User: The target is FliT, a bacterial flagellar protein, and the binder is a nanobody.

Target sequence: MERERQQQQLYALVKEMNEALDRKRWRRLPGLHQQVMRVFHDYAAWETDATALREVKDTLHAAFEVLIARRTQRAEELKARMDQHQQNQEGMLAYSMVNLISEKA

Starting nanobody: ELQLVESGGGLVQAGGSLTVSCAASGFTFSYEVLHWSRQAPGKERELVATIISDKLILYADTVKGRFTISRDNAKNTLYLQMNSLKPEDTAMYYCARFDFYDRFKTYWGQGTQVTVSG

Computed backbone of the complex, before any changes:
């Protein structure tokens, strides 16, 4: 019950990040990312089943790589249309996601 | 070696339903990040639906509630069930495998045409 609840909470947050990209609500992404990290940290602190933890880590890793790829493509499209470069915020988000993936439970 | 072959496209009336399929070979299907994308004439390719490890499914807002992605690991087949079709859904539909470890390369099928008249 608690395992499924926290996993569903994690995946719902990832779905919100995906929706934010669709709706071009870029400002929501850092807050949603922080919520994912908080919920994952709380989940990982008590999860003793190594298989369950690996599945969650692998799923989040894959989801973030999809989100990063979508965001990177959008940044390249925007750059092509404008003189100005977007900030390197996307690079910092990608770095944060990589650090999350590399953390031990 | 890696192959993705789409099928099941065709002509359908607005409001109708259609399921497109993608047969995959050359990799272990159950752990892959798989998705459907579409491209209408003169438009950019659009991500429609993504399935990640049976745990997480992501949809574009334009198709949410109408389209369902699923897979059958025993048949190595990915499906997209499309309901309540609109003329705006007319596009070439592609299945794809996203490979993060090979420099973010995506492996695409040939596509299957879906045309919604009405």
């Amino acid at each position: 019950m608690e395992r499924e609840r926290q996993q569903q909470q994690l995946y719902a947050l990832v779905k919100e990040m995906n929706e934010a990209l669709d709706r071009k609500r870029w400002r929501r992404l850092p807050g949603l990312h922080q919520q994912v990290m908080r919920v994952f940290h709380d989940y990982a602190a008590w999860e003793t089943d190594a298989t369950a933890l690996r599945e969650v880590k692998d799923t989040l890793h894959a989801a973030f790589e999809v989100l990063i790829a979508r965001r990177t493509q959008r940044a390249e499209e925007l750059k092509a249309r404008m003189d100005q470069h977007q900030q390197n915020q996307e690079g910092m988000l990608a770095y944060s996601m990589v650090n999350l993936i590399s953390e031990k439970a | 070696e890696l192959q993705l072959v789409e099928s099941g496209g065709g002509l359908v009336q607005a409001g109708g339903s259609l399921t497109v399929s993608c047969a995959a070979s050359g990799f272990t299907f159950s752990y892959e990040v798989l998705h459907w994308s579409r491209q209408a004439p003169g438009k950019e390719r659009e991500l429609v639906a993504t399935i990640i490890s049976d745990k997480l499914i992501l949809y574009a807002d334009t198709v949410k509630g109408r389209f369902t992605i699923s897979r059958d690991n025993a048949k190595n087949t990915l499906y997209l069930q499309m309901n309540s079709l609109k003329p705006e859904d007319t596009a070439m539909y592609y299945c794809a495998r996203f490979d993060f470890y090979d420099r973010f390369k995506t492996y695409w099928g040939q596509g299957t045409q879906v045309t919604v008249s009405g």

Where does the nanobody sit?

Model: On a helical surface, with CDR2 near target Tyr11, Lys15 and Thr59, and CDR3 near target Ala62, Glu65 and Val66. All structures and binding outcomes here are predicted, not measured. Numbering is sequential along each chain, without an antibody scheme. Each step mutates the nanobody and is compared with the baseline, the best design so far.

User: What does Lys55Leu/Leu56Met do?

Model: In CDR2, Lys55 touches target Tyr11 and forms a salt bridge with Glu55, while Leu56 nestles among target Tyr11, Val14, Lys15 and Thr59. Predicted affinity decreases. No reliable pose emerges; the lost charge or the altered packing could be responsible.

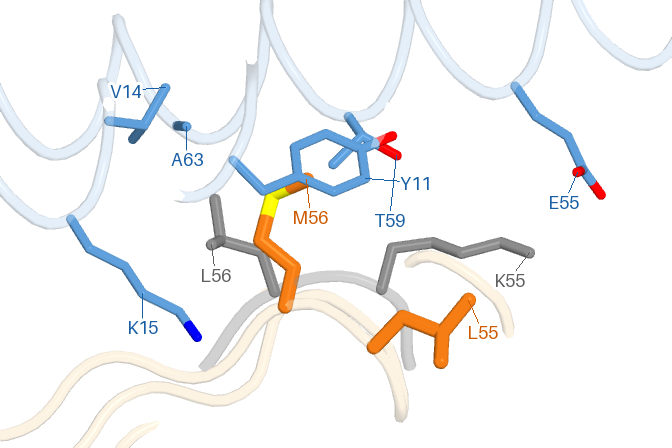
Lys55Leu/Leu56Met overlaid on the baseline pose, with old side chains gray, new ones orange, and target residues, including Tyr11 and Glu55, blue. The close-ups each come from a single predicted structure, whose polar contacts are dashed; some don't hold up in repeat predictions, and the text doesn't count them.

User: And Leu56Val/Ile57Tyr?

Model: Leu56 has those same partners, and Ile57 grazes target Lys15. The variant is predicted to bind more weakly. Its placement is uncertain; valine may be too short, or tyrosine too bulky.

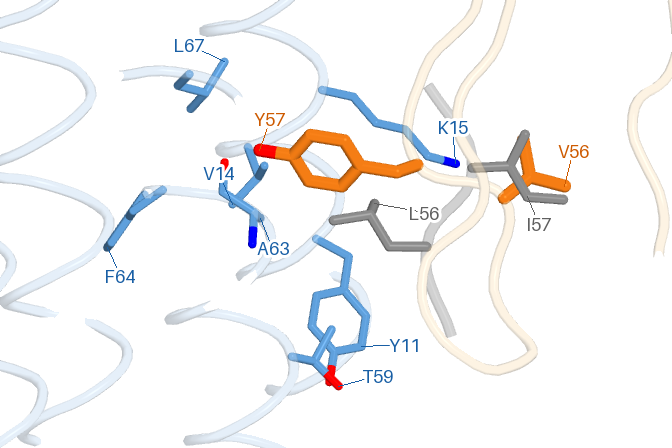
Leu56Val/Ile57Tyr overlaid on the baseline pose near target Val14 and Lys15.

User: What about Leu56Phe alone?

Model: Replacing the leucine between target Tyr11 and Thr59 lowers predicted affinity. No dependable pose results, and the space may be too tight for a ring.

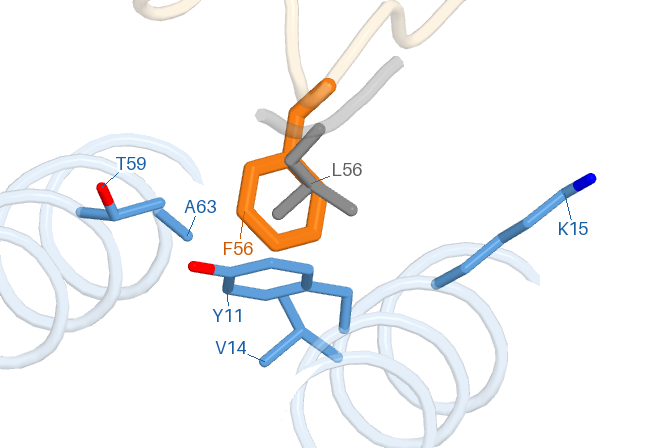
Leu56Phe beside target Tyr11, Val14 and Thr59.

User: How does Leu58Tyr fare?

Model: Leu58, also in CDR2, rests against target Lys15 and Asn18. Predicted affinity falls. The complex is not confidently modelled, so crowding by tyrosine is only a guess.

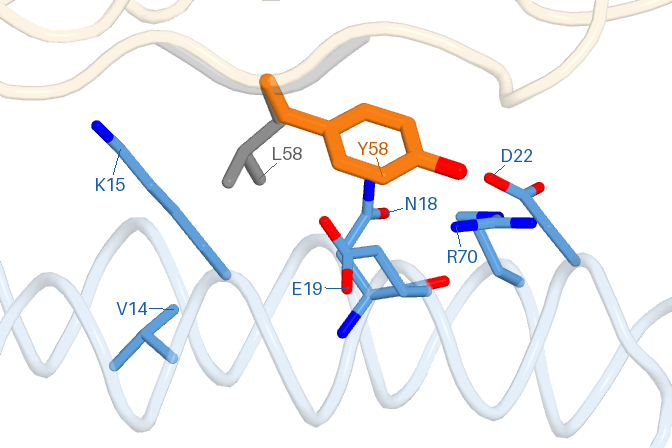
Leu58Tyr overlaid on the baseline pose near target Lys15 and Asn18.

User: And Leu58Ile/Tyr101His?

Model: Leu58 meets target Lys15 and Asn18, whereas Tyr101 in CDR3 has no consistent partner. Predicted affinity increases, making this the baseline. Ile58 keeps those contacts, and His101 has no steady ones. Binder Lys55 trades its salt bridge for a hydrogen bond to target Gln7, and binder Tyr59 loses its backbone hydrogen bond to target Asn18. These shifts do not clearly explain the gain.

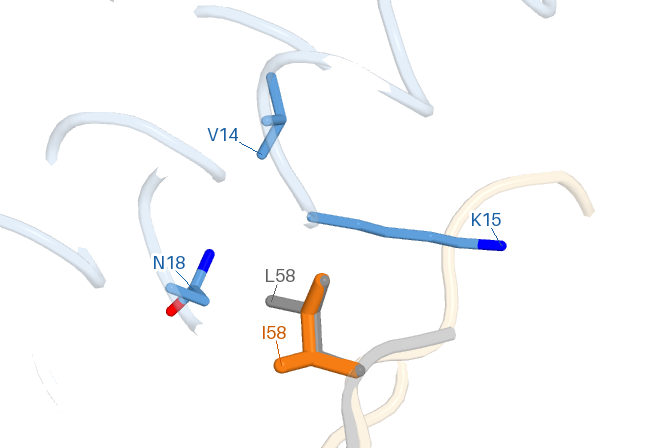
Leu58Ile beside target Val14, Lys15 and Asn18.

User: What happens with Phe100Pro?

Model: Phe100 in CDR3 covers target Ala62, Glu65 and Val66. Predicted affinity drops sharply. Proline makes a backbone hydrogen bond to target His61, but the ring's packing disappears and binder Ile52 leaves target Val66, probably outweighing the contacts gained.

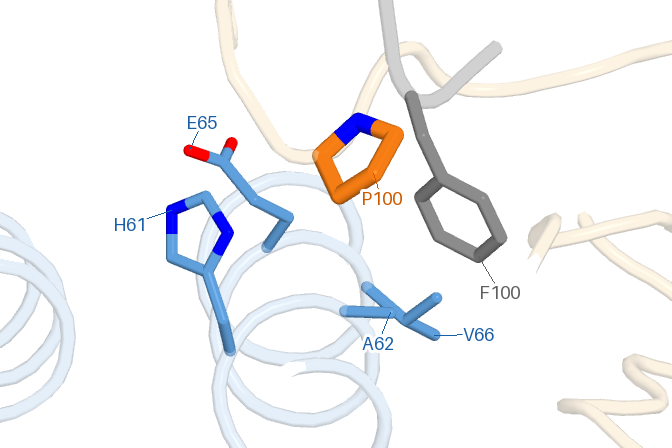
Phe100Pro beside target His61, Ala62, Glu65 and Val66.

User: And Ile58Leu/Phe100Pro?

Model: Ile58 contacts target Lys15 and Asn18, and Phe100 the patch around target Ala62. This pair is predicted to bind more weakly. Leu58 keeps the same partners, while Pro100 only brushes target Glu65, again suggesting lost packing. The loss is smaller than with Phe100Pro alone, so leucine seems no handicap.

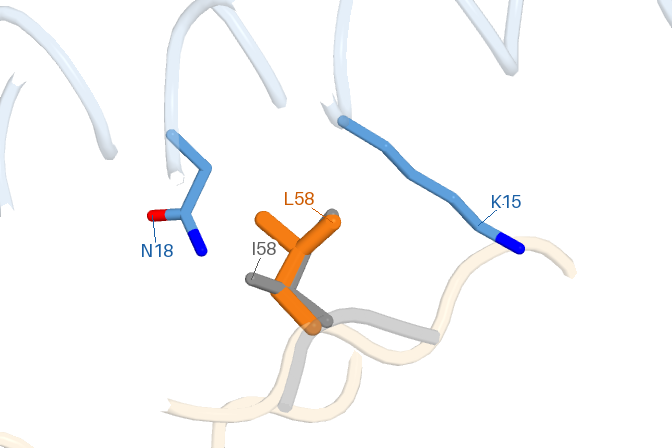
Ile58Leu beside target Lys15 and Asn18.

User: What does His101Tyr do?

Model: His101 has no lasting contact with the target. Predicted affinity decreases greatly. No trustworthy pose is available to explain why, but Ile58 without His101 appears insufficient for the earlier gain.

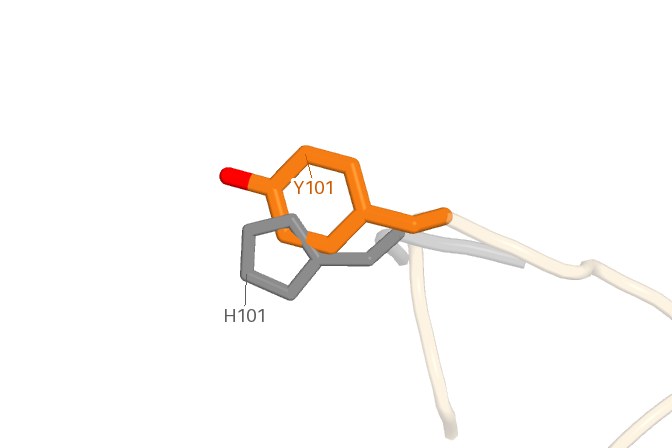
His101Tyr, with no target residue close enough to draw.

User: And Phe100Pro/His101Tyr together?

Model: Phe100 lies on target Ala62, Glu65 and Val66, while His101 is unengaged. Predicted binding weakens. Pro100 meets target Ala62 and Tyr101 reaches target His61, perhaps partly compensating for the missing phenylalanine.

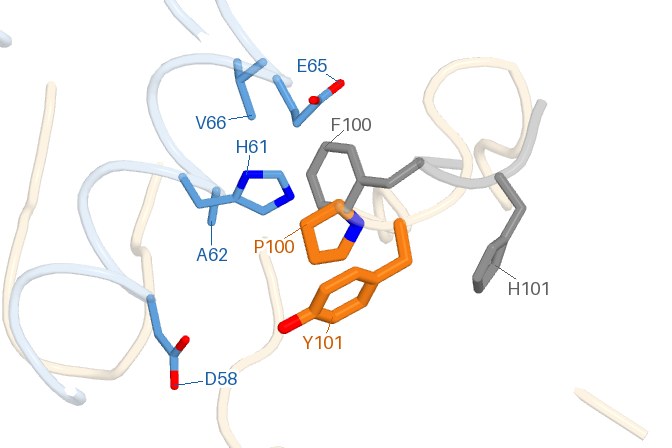
Phe100Pro/His101Tyr near target His61, Ala62 and Glu65.

User: What about Phe100Pro/Phe104Gly?

Model: Phe100 covers that same patch, and Phe104, also in CDR3, leans on target Thr72. The variant is predicted to bind more tightly and becomes the baseline. Pro100 sits against target Ala62 and Glu65; binder Phe98 gains contact with that glutamate, which Gly104 only skims. Since Phe100Pro alone loses ground, Phe104Gly makes the difference, possibly by giving the proline-containing loop room to settle.

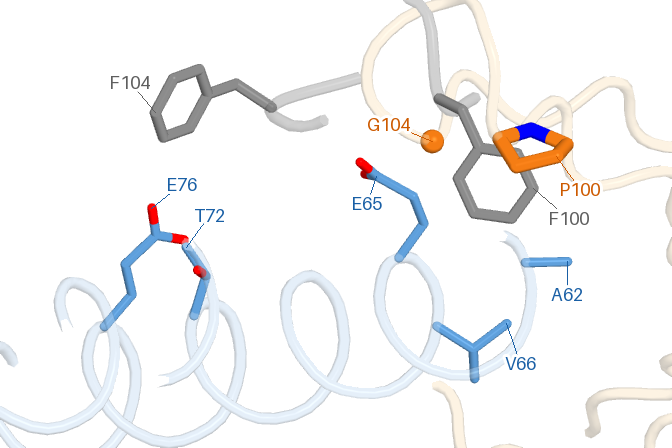
Phe100Pro/Phe104Gly near target Ala62, Glu65 and Thr72.

User: How does Ile58Ser fare?

Model: Ile58 rests on target Lys15 and Asn18. Predicted affinity falls steeply. The pose is unresolved, but small, polar serine probably cannot replace that hydrophobic packing.

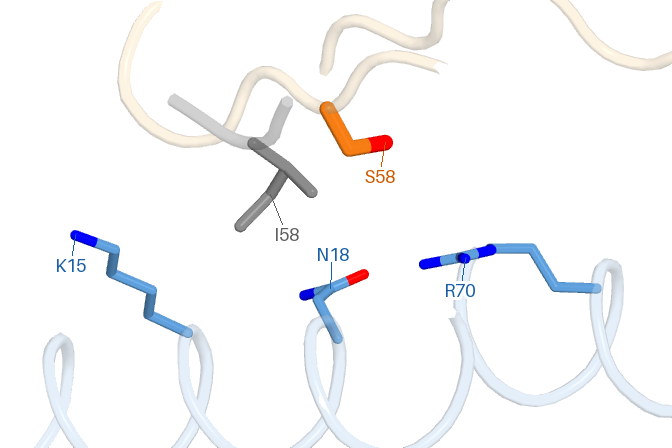
Ile58Ser near target Lys15, Asn18 and Arg70.

User: And Val33Pro/Ile52Thr?

Model: Val33 in CDR1 lightly touches target Ala62 and Val66, and Ile52 in CDR2 presses on target Ala62 and Ala63. Much weaker binding is predicted, without a reliable pose. Proline may distort the backbone, or threonine may be too polar; this step cannot separate them.

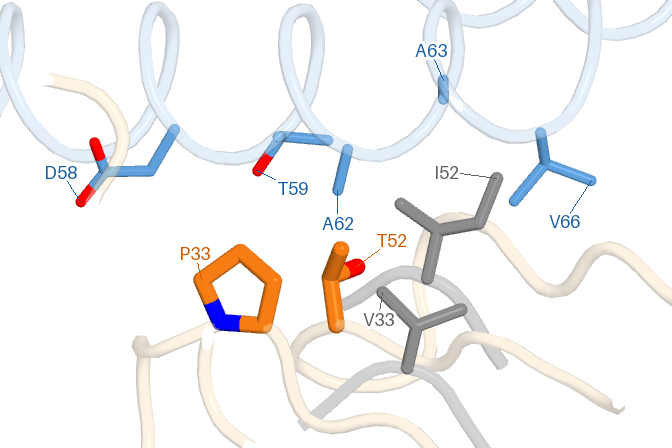
Val33Pro/Ile52Thr near target Ala62, Ala63 and Val66.

User: What does His101Tyr do on the current baseline?

Model: His101 now grazes target His61. Predicted affinity increases, and the mutation is kept. Tyr101 lies against target His61 and hydrogen-bonds to Asp58, while target Thr59 gains packing from binder Ile52 and a hydrogen bond from binder Ser53. The same mutation is costly with Phe100 and Phe104, so the altered loop probably brings tyrosine within reach.

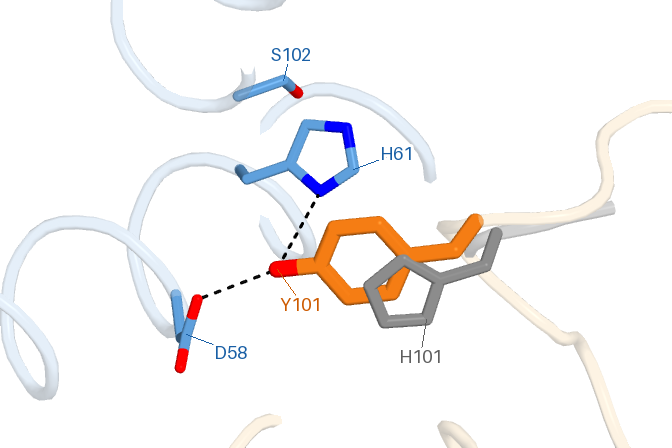
His101Tyr beside target Asp58 and His61.

User: And Tyr31Gly?

Model: Tyr31 in CDR1 has no stable target partner. Tighter binding is predicted, so this becomes the baseline. Gly31 has no partner either, and the contacts leave the gain unexplained.

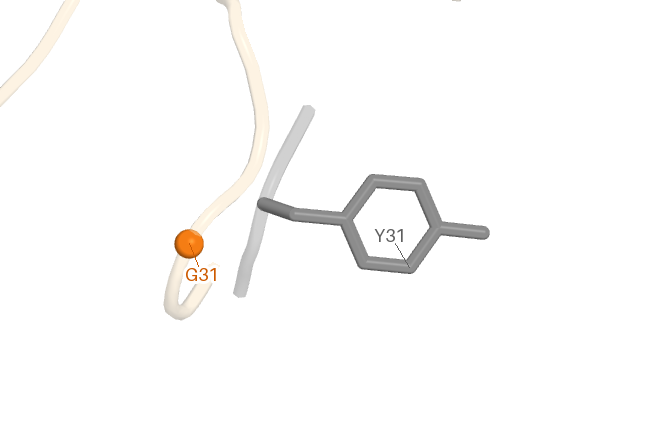
Tyr31Gly, with no target residue near enough to show.

User: What about Lys55Tyr/Phe98Asp?

Model: Lys55 touches target Tyr11 and again pairs with Glu55, while Phe98 in CDR3 spans target Glu65, Val66 and Ala69. Predicted affinity decreases sharply. No convincing pose emerges. Aspartate would replace a ring with negative charge near target Glu65, and tyrosine cannot form the salt bridge; either could matter.

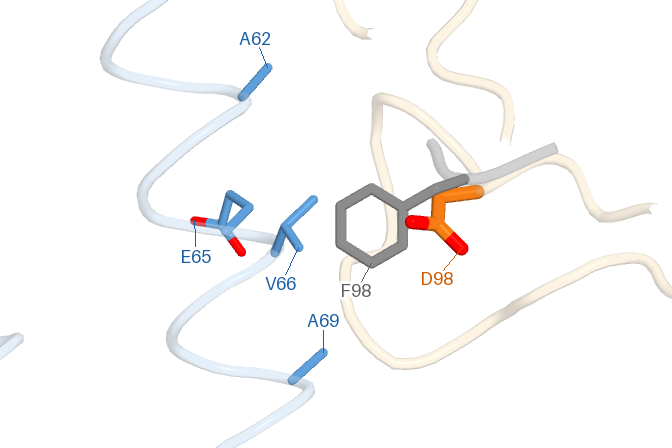
Phe98Asp overlaid on the baseline pose near target Glu65, Val66 and Ala69.

User: And Leu56Pro?

Model: Leu56 still sits among target Tyr11, Val14, Lys15 and Thr59. The variant is predicted to bind far more weakly. Its placement is uncertain, but proline likely sacrifices packing and strains CDR2.

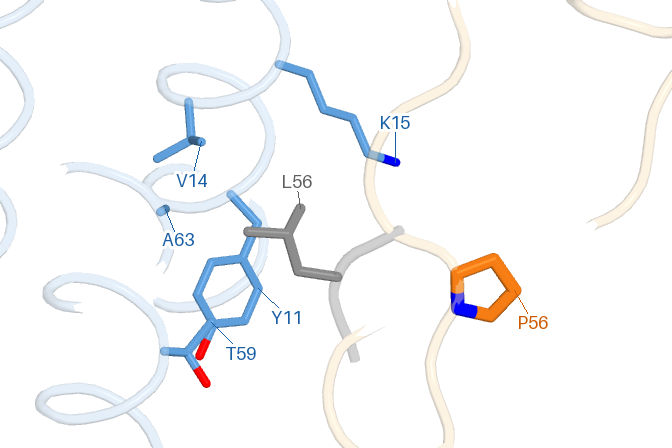
Leu56Pro overlaid on the baseline pose near target Tyr11, Val14 and Thr59.

User: Which design ranks highest?

Model: The one carrying Tyr31Gly/Leu58Ile/Phe100Pro/Phe104Gly, with position 101 back to tyrosine. It is predicted to bind far more tightly than the start, with a confidently modelled interface.

Its sequence: ELQLVESGGGLVQAGGSLTVSCAASGFTFSGEVLHWSRQAPGKERELVATIISDKLIIYADTVKGRFTISRDNAKNTLYLQMNSLKPEDTAMYYCARFDPYDRGKTYWGQGTQVTVSG

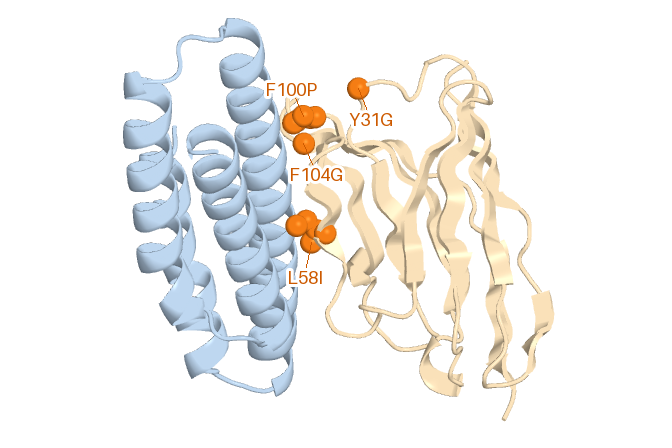
The final complex, with the target pale blue, the binder pale orange, and side chains that differ from the start as orange spheres.

User: What does this target want from a binder?

Model: The predictions favor medium-sized aliphatic side chains in CDR2: leucine at 56, isoleucine or leucine at 58, and probably isoleucine at 52. Binder Lys55 supplies a salt bridge and Phe98 aromatic packing, although, like Ile52, neither is mutated alone. In the untested framework, Asp61 and Lys64 pair with target Arg23 and Glu19, respectively.

In CDR3, they favor a combination: Pro100 with Gly104, and then Tyr101 reaching target Asp58 and His61. Glycine is also preferred to tyrosine at binder position 31, for unclear reasons.

They argue against phenylalanine or proline at binder position 56, serine or tyrosine at 58, and Pro100 while Phe104 remains. Val33Pro/Ile52Thr and Lys55Tyr/Phe98Asp are strongly disfavored as pairs.